# Fitting a minibinder to an Actinomycetes dehydratase

This site on an Actinomycetes dehydratase posed a mixed chemical problem: aromatic and proline rings lay beside glycine-rich backbone and charged side chains. A binder had to cover nonpolar surface without stranding polar groups away from water. All structures and binding outcomes here were computed, and none was measured.

Target sequence: MTIFSSVDHLKESKGIDLGRTRPVTVSQTRINDFAAVTEDEQWIHVDPERAAEGPFGTTIAHGFLTLSLAGPFLLELLQVDGVSASINYGLNRVRFPSTVPSGSVLHGEGRLIDVVERVEAVDAIVELSIFAVGSTRPACVAESVIRLVL

Starting minibinder, 91 residues: SAAGEFAAVLAEYRPGDEEKRQRMIEILENASDEEVEDIFRAVHVLAFGDEEGNVDQEQLQRVLANARYRREEKGLTAEGMVEWALAIAAQ

The predicted pose of the binder on its target:
């Protein structure tokens, strides 16, 4: 977690490591709930018996489930005082380099890669990488845009 | 190559395209063990590779081992292997 005392402080901190989040476990129950609410119930996510004999040897989380953790992870990684609102504006690009087996433990790591001036706002551009414990490659890399309203 | 042809068909595949699905099945039906392995390597790189084509090698080897075991010992068909490739690509 990194706390910036002001937007001016943030502007001076381009390139800084924002640290890492607390871990989150991606249980089969969580995967099943995500599958139901997003209507993506492919066997590789929700059918443990079939997935055990499948390409990954187990069920895996949806890439979008992993990405959905970006919200809470970014809130934990970046706090800026002196703003009237912090808006999840969007994502510039997202990649899913590796799978998330059921039961994996994930954490996020952030880096502030840019700060962009807008009308009555500042956009913090954060590169978020989500890692499963034991993996050398991230499960998700997302360039996030956090709009800080002045 | 069989891997090259499979990857080309997969790249143009859209859900419901029965002709491309059948073509992928035919490629796998006629593939040697080595060609099947090359096909799954190519699919894995397409799905998970970085801009230089690098992948998690441990993950790749598990997928290849699972494909080999099921095909040789459990009767995984060419159609089943197409379902695997589509699942990997759609993850």

Initially, binder Phe48, Val63, Trp84 and Ile88 gathered around the target loop containing Pro55 and Phe56, while binder Asp50 and Glu51 paired with target arginines.

## Design 1: Asn54His

Binder loop residue Asn54 grazed target Arg137. Once histidine was in the sequence, predicted affinity was essentially unchanged. The ring also only brushed Arg137, suggesting a peripheral position, and the starting design was kept.

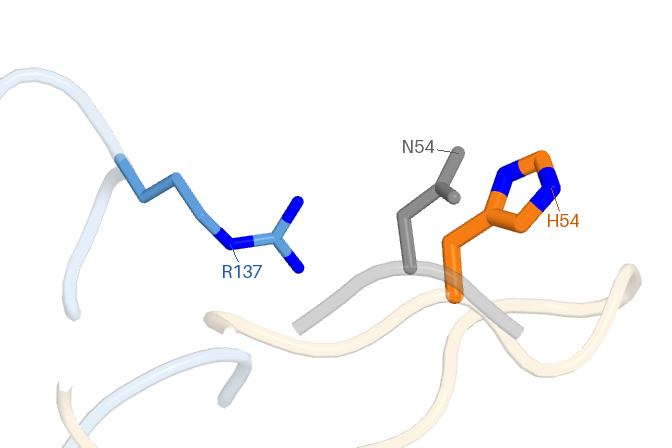
Asn54His beside target Arg137, with the old side chain gray, the new one orange and target residues blue. The close-ups each come from a single predicted structure, whose polar contacts are dashed; the text counts only contacts that most of the models share.

## Design 2: Gln59Glu + Asn66Arg

On binder helix 4, Gln59 hydrogen-bonded to the backbone and side chain of target Thr99, and Asn66 to the backbone of target Gly54 and Pro55. With both changes installed, the model predicted a superior binder, and both were carried forward.

Glu59 kept the Thr99 bonds and added contact with target Ser98, while Arg66 lay against target Phe56 and Gly57. Binder Glu51 lost its salt bridge to target Arg95. Broader loop coverage may have helped, but neither change could be credited alone.

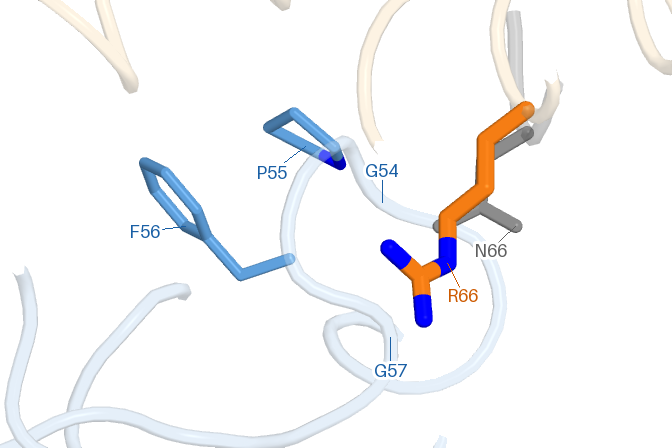
Asn66Arg with target Gly54, Pro55, Phe56 and Gly57.

## Design 3: Phe48Leu + Glu59Val

Phe48, on binder helix 3, nestled among target Phe56, Pro97, Ser98 and Thr99, and binder Glu59 bonded to Thr99. In the computational screen, the pair was predicted to weaken binding and was dropped.

Leu48 only skimmed target Phe96 and Pro97, and Val59 met target Phe56 without the Thr99 bonds. Leucine probably filled the ring's space poorly, though either change could have contributed.

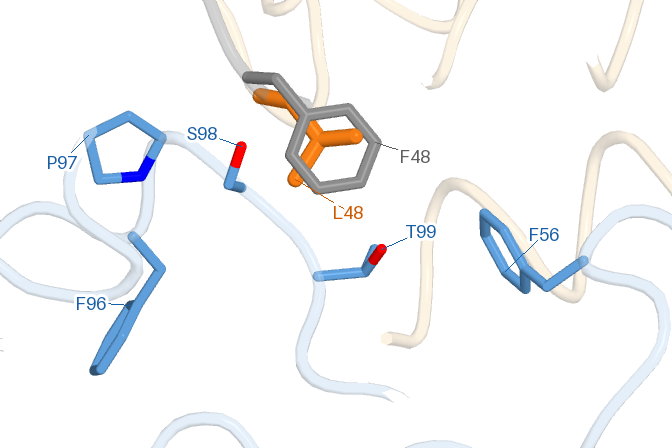
Phe48Leu with target Phe56 and Phe96 through Thr99.

## Design 4: Asp56Tyr + Trp84Gln

Binder loop residue Asp56 rested against target Arg137, and Trp84, on binder helix 5, covered target Gly54 and Pro55. Together the changes weakened predicted affinity and were discarded.

Tyr56 additionally reached target Pro97 and Pro138, but Gln84 kept only Gly54, and binder Glu59 lost its bond to the target Thr99 backbone. These losses may have outweighed the tyrosine's wider reach.

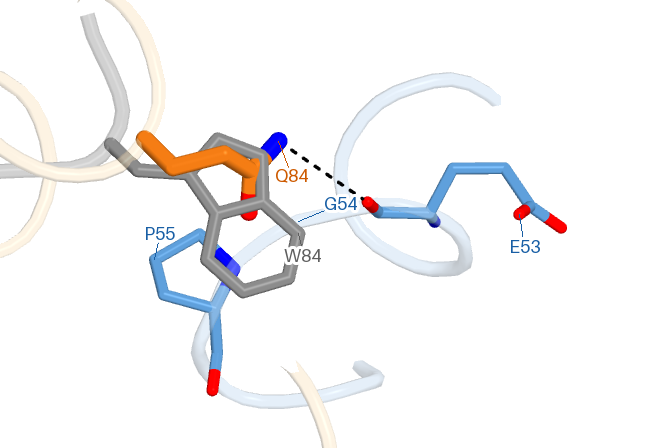
Trp84Gln with target Glu53, Gly54 and Pro55.

## Design 5: Arg66Tyr + Trp84Leu

Binder Arg66 touched target Phe56 and Gly57, while binder Trp84 covered Gly54 and Pro55 of the same target loop. This variant's computed affinity was far lower than that of the best design so far. It could not be placed reliably on the target, so no contacts explained the loss.

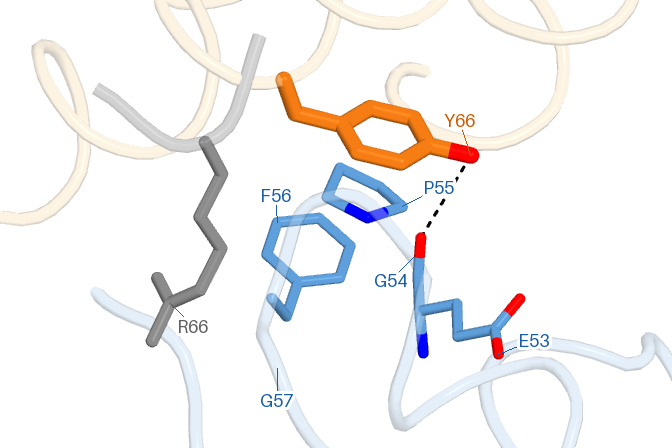
Arg66Tyr with target Glu53 through Gly57.

## Design 6: Trp84Asn

Binder Trp84, lying over target Gly54 and Pro55, was changed alone. The model indicated impaired binding, so tryptophan stayed.

Asn84 touched only Pro55, binder Val63 lost that proline, and the backbone hydrogen bond between binder Gln91 and target Gly63 disappeared. A small amide probably could not replace a broad indole face over glycine and proline.

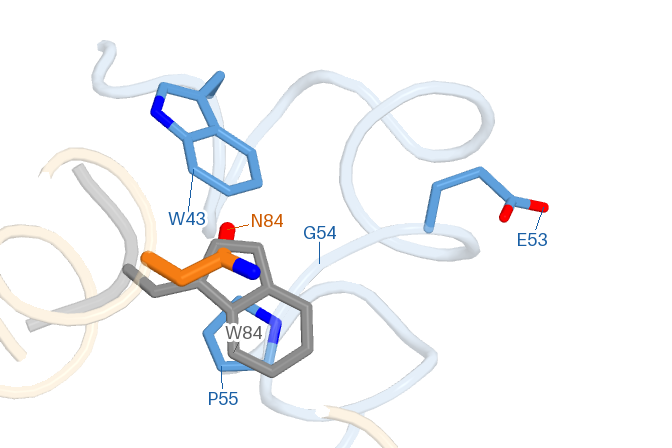
Trp84Asn with target Trp43, Glu53, Gly54 and Pro55.

## Design 7: Asp56Glu + Glu83Tyr

Binder Asp56 contacted target Arg137, and Glu83, on binder helix 5, formed a salt bridge with target Arg50. Once both changes were in, expected affinity was lower, and neither was kept.

Glu56 still touched Arg137, while Tyr83 lay against and hydrogen-bonded to target Trp43 and Arg50. These gains may not have repaid the lost charge pair, although the longer acid at binder position 56 could also have mattered.

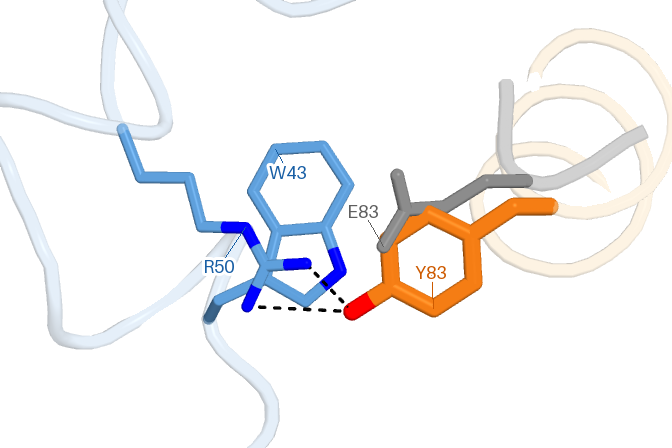
Glu83Tyr with target Trp43 and Arg50.

## Design 8: Glu59Leu + Arg66Asn

Binder Glu59 engaged target Ser98 and Thr99, and binder Arg66 lay along target Phe56 and Gly57. With these replacements, the model predicted a roughly equivalent binder, so Glu59 and Arg66 stayed.

Leu59 traded the Thr99 bonds for contact with Phe56, Asn66 bonded to the target Pro55 backbone, and binder Asp56 gained a hydrogen bond to target Ser98. Different contacts apparently compensated for those lost.

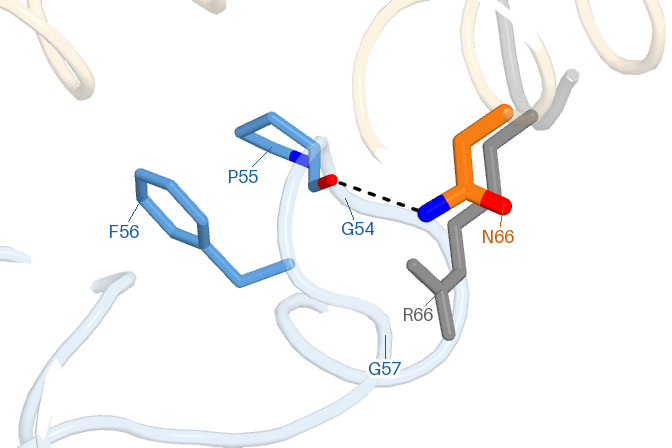
Arg66Asn with target Gly54 through Gly57.

## Design 9: Ala87Tyr

Ala87, on binder helix 5, sat against target Trp43. Tyrosine there was predicted to weaken binding and was not kept.

It retained that contact and added a hydrogen bond to Trp43, but binder Gln91 lost its backbone bond to target Gly63. The bulky ring may have nudged the end of the helix away.

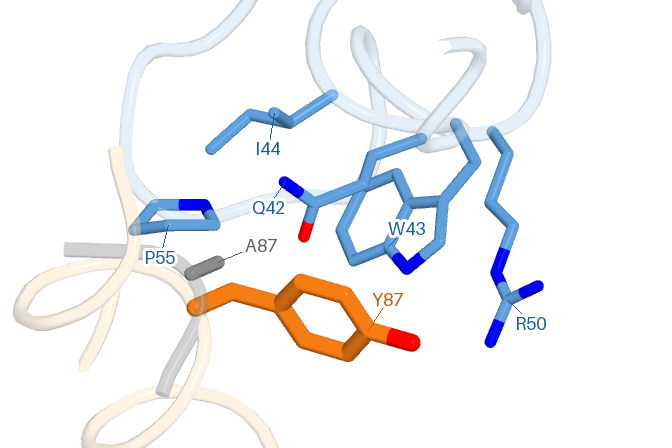
Ala87Tyr with target Gln42, Trp43, Ile44, Arg50 and Pro55.

## Design 10: Phe48Gly + Arg66Gln

Binder Phe48 bridged target Phe56 and Pro97 through Thr99, while binder Arg66 touched target Phe56 and Gly57. The pair sharply weakened modelled affinity and was dropped.

No dependable bound arrangement emerged. Glycine removes the entire side chain and tends to destabilize helices, a plausible cause that was not tested separately.

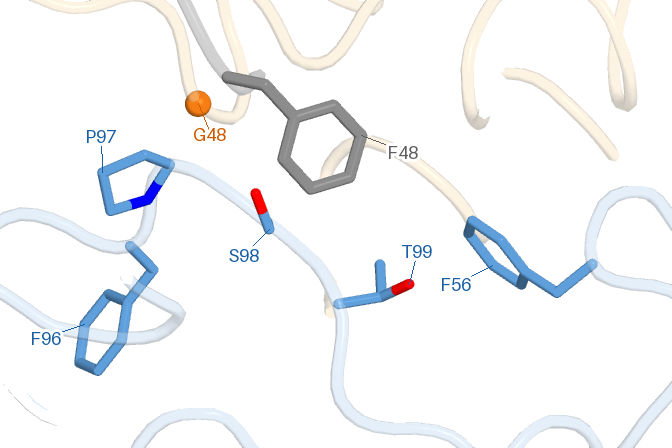
Phe48Gly with target Phe56 and Phe96 through Thr99.

## Design 11: Val63Ile + Arg70Phe

On binder helix 4, Val63 touched target Pro55, and Arg70 lay against target Glu53 and hydrogen-bonded to its backbone. This variant's predicted affinity exceeded that of the best design so far, and both changes were carried forward.

Ile63 met target Phe56, and Phe70 stayed against Glu53 without the hydrogen bond. Binder Arg66 left Phe56 to bond with the backbone of target Ala52 and Gly54. The helix may have fitted better with hydrocarbon against the target ring and arginine against carbonyls, though the individual contributions were unresolved.

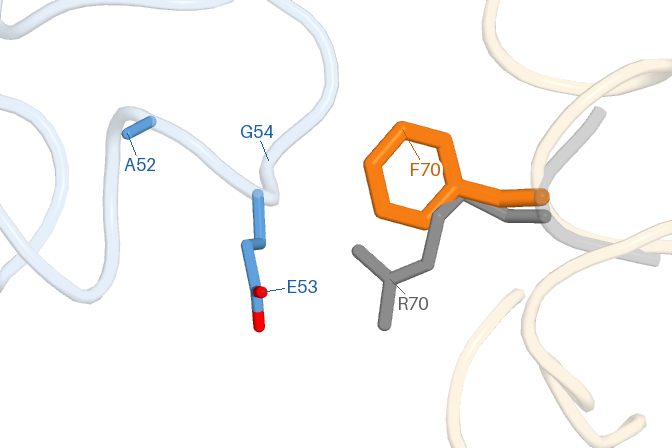
Arg70Phe with target Ala52, Glu53 and Gly54.

## Design 12: Phe48Tyr + Glu59Trp

Binder Phe48 still spanned target Phe56 and Pro97 through Thr99, where binder Glu59 made its hydrogen bonds. The model returned impaired binding, and the pair was discarded.

Tyr48 kept only Thr99, while Trp59 touched target Ser98 and Thr99 without hydrogen bonding. The added hydroxyl, the bulky indole or both may have crowded this region.

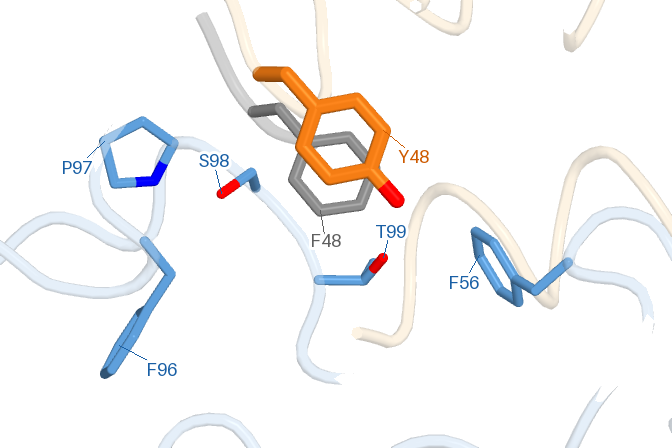
Phe48Tyr with target Phe56 and Phe96 through Thr99.

## Design 13: Arg66Met + Gln91Leu

Binder Arg66 bonded to the backbone of target Ala52 and Gly54, and the binder's terminal Gln91 lightly contacted target Ile44, Ile60, Gly63 and Phe96. Once both were replaced, predicted affinity was far lower, so neither change was kept.

Leu91 settled against target Ile44, Phe56 and Ile60, but Met66 made only glancing contacts, and binder Phe48 lost target Pro97 and Ser98. Methionine's inability to donate side-chain hydrogen bonds and the disturbance of Phe48 were both plausible costs.

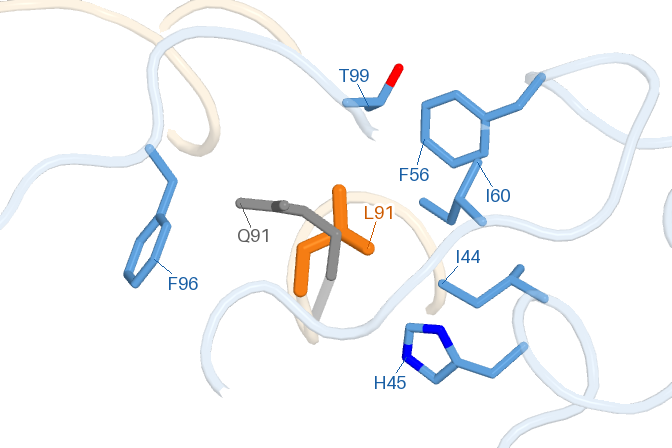
Gln91Leu with target Ile44, His45, Phe56, Ile60, Phe96 and Thr99.

## Design 14: Glu51Trp

Binder loop residue Glu51 formed a salt bridge with target Arg93. With tryptophan installed, the model predicted a superior binder, which became the best design so far.

Trp51 lay across target strand residues Arg93, Arg95 and Val141. Binder Asp50 gained a salt bridge to target Arg137, and binder Asp56 reached target Ser98. An indole can stack against arginine while covering valine, which probably offered more than the original charge pair.

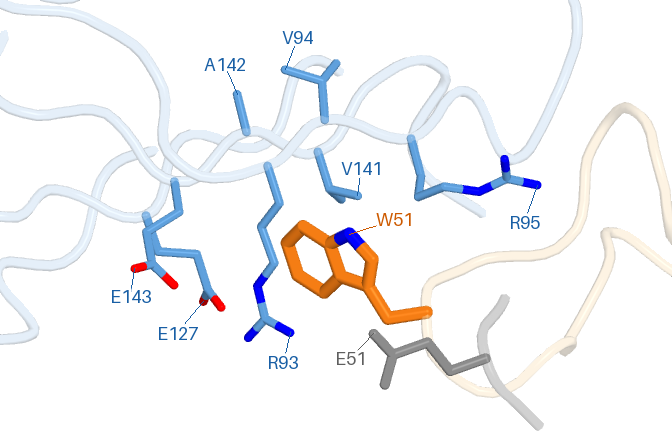
Glu51Trp with target residues including Arg93, Arg95 and Val141.

## Design 15: Trp51Gln

Binder Trp51 covered target Arg93, Arg95 and Val141. In the screen, glutamine was predicted to weaken binding, so tryptophan stayed.

Gln51 merely brushed Arg93, and the contacts just gained by binder Asp50 and Asp56 vanished. This suggested that the earlier benefit came from the large ring rather than simply from removing a negative charge.

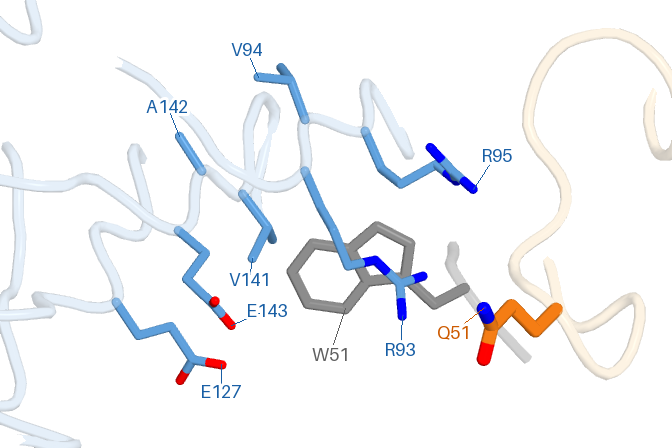
Trp51Gln with target residues including Arg93, Arg95 and Val141.

## Design 16: Trp84Val

Binder Trp84 still covered target Gly54 and Pro55. Valine greatly weakened computed affinity and was rejected.

Val84 retained only Pro55, and binder Glu59 lost part of its hold on target Thr99. As with asparagine, the side chain was probably too small to span the loop, and hydrophobicity alone seemed insufficient.

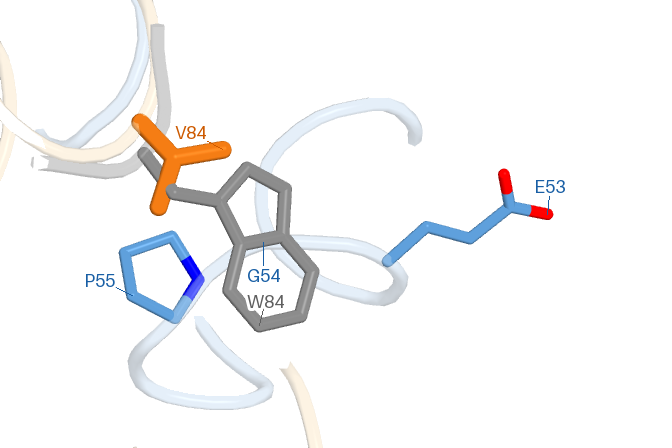
Trp84Val with target Glu53, Gly54 and Pro55.

## Design 17: Glu59Lys + Phe70Ala

Binder Glu59 engaged target Ser98 and Thr99, and binder Phe70 rested on target Glu53. This variant's predicted affinity fell far below that of the best design so far.

Lys59 kept only Ser98, Ala70 made no lasting contact, and binder Asp50 lost its salt bridge to target Arg137. Helix 4 probably lost support at both positions, though the changes were not separated.

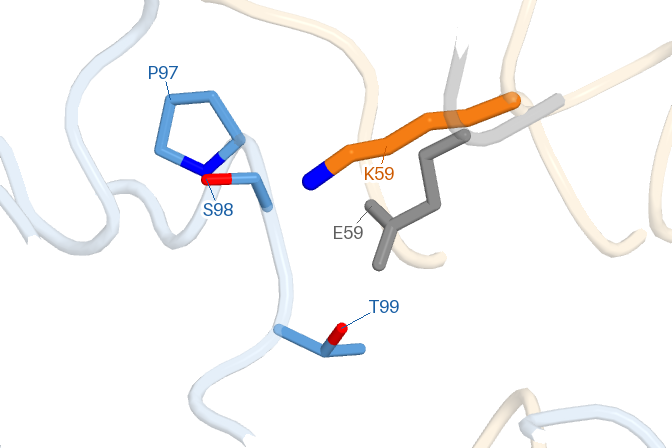
Glu59Lys with target Pro97, Ser98 and Thr99.

## Final design: Glu51Trp + Gln59Glu + Val63Ile + Asn66Arg + Arg70Phe

Design 14 was the best overall. It was predicted to bind far better than the start, with a confidently modelled interface.

Final sequence: SAAGEFAAVLAEYRPGDEEKRQRMIEILENASDEEVEDIFRAVHVLAFGDWEGNVDQEELQRILARARYFREEKGLTAEGMVEWALAIAAQ

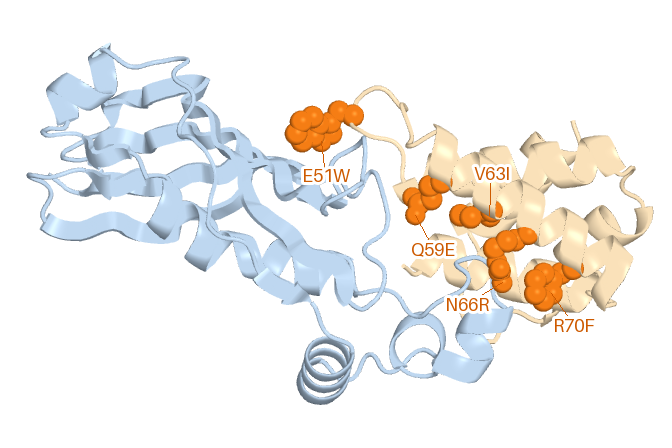
The final complex, with the target pale blue, the binder pale orange and side chains differing from the start as orange spheres.

## What this target wants from a binder

The predictions favored aromatic side chains on the binder: Trp51 across target Arg93, Arg95 and Val141, Trp84 over target Gly54 and Pro55, and Phe48 among target Phe56, Pro97 and Thr99. Single changes supported both tryptophans, whereas Phe48 was only replaced in paired changes.

Along binder helix 4, they favored Ile63 and Phe70 together, against target Phe56 and Glu53. Binder Glu59 supplied a hydrogen-bond acceptor for target Thr99, and binder Arg66 a donor for the backbone of target Ala52 and Gly54, although Leu59 with Asn66 had served about equally well in an earlier design.

The predictions disfavored shrinking the binder's aromatic anchors, putting a bulky ring in place of Ala87, and a paired change that removed Glu83's salt bridge to target Arg50. New local contacts often brought no predicted gain when established ones were lost.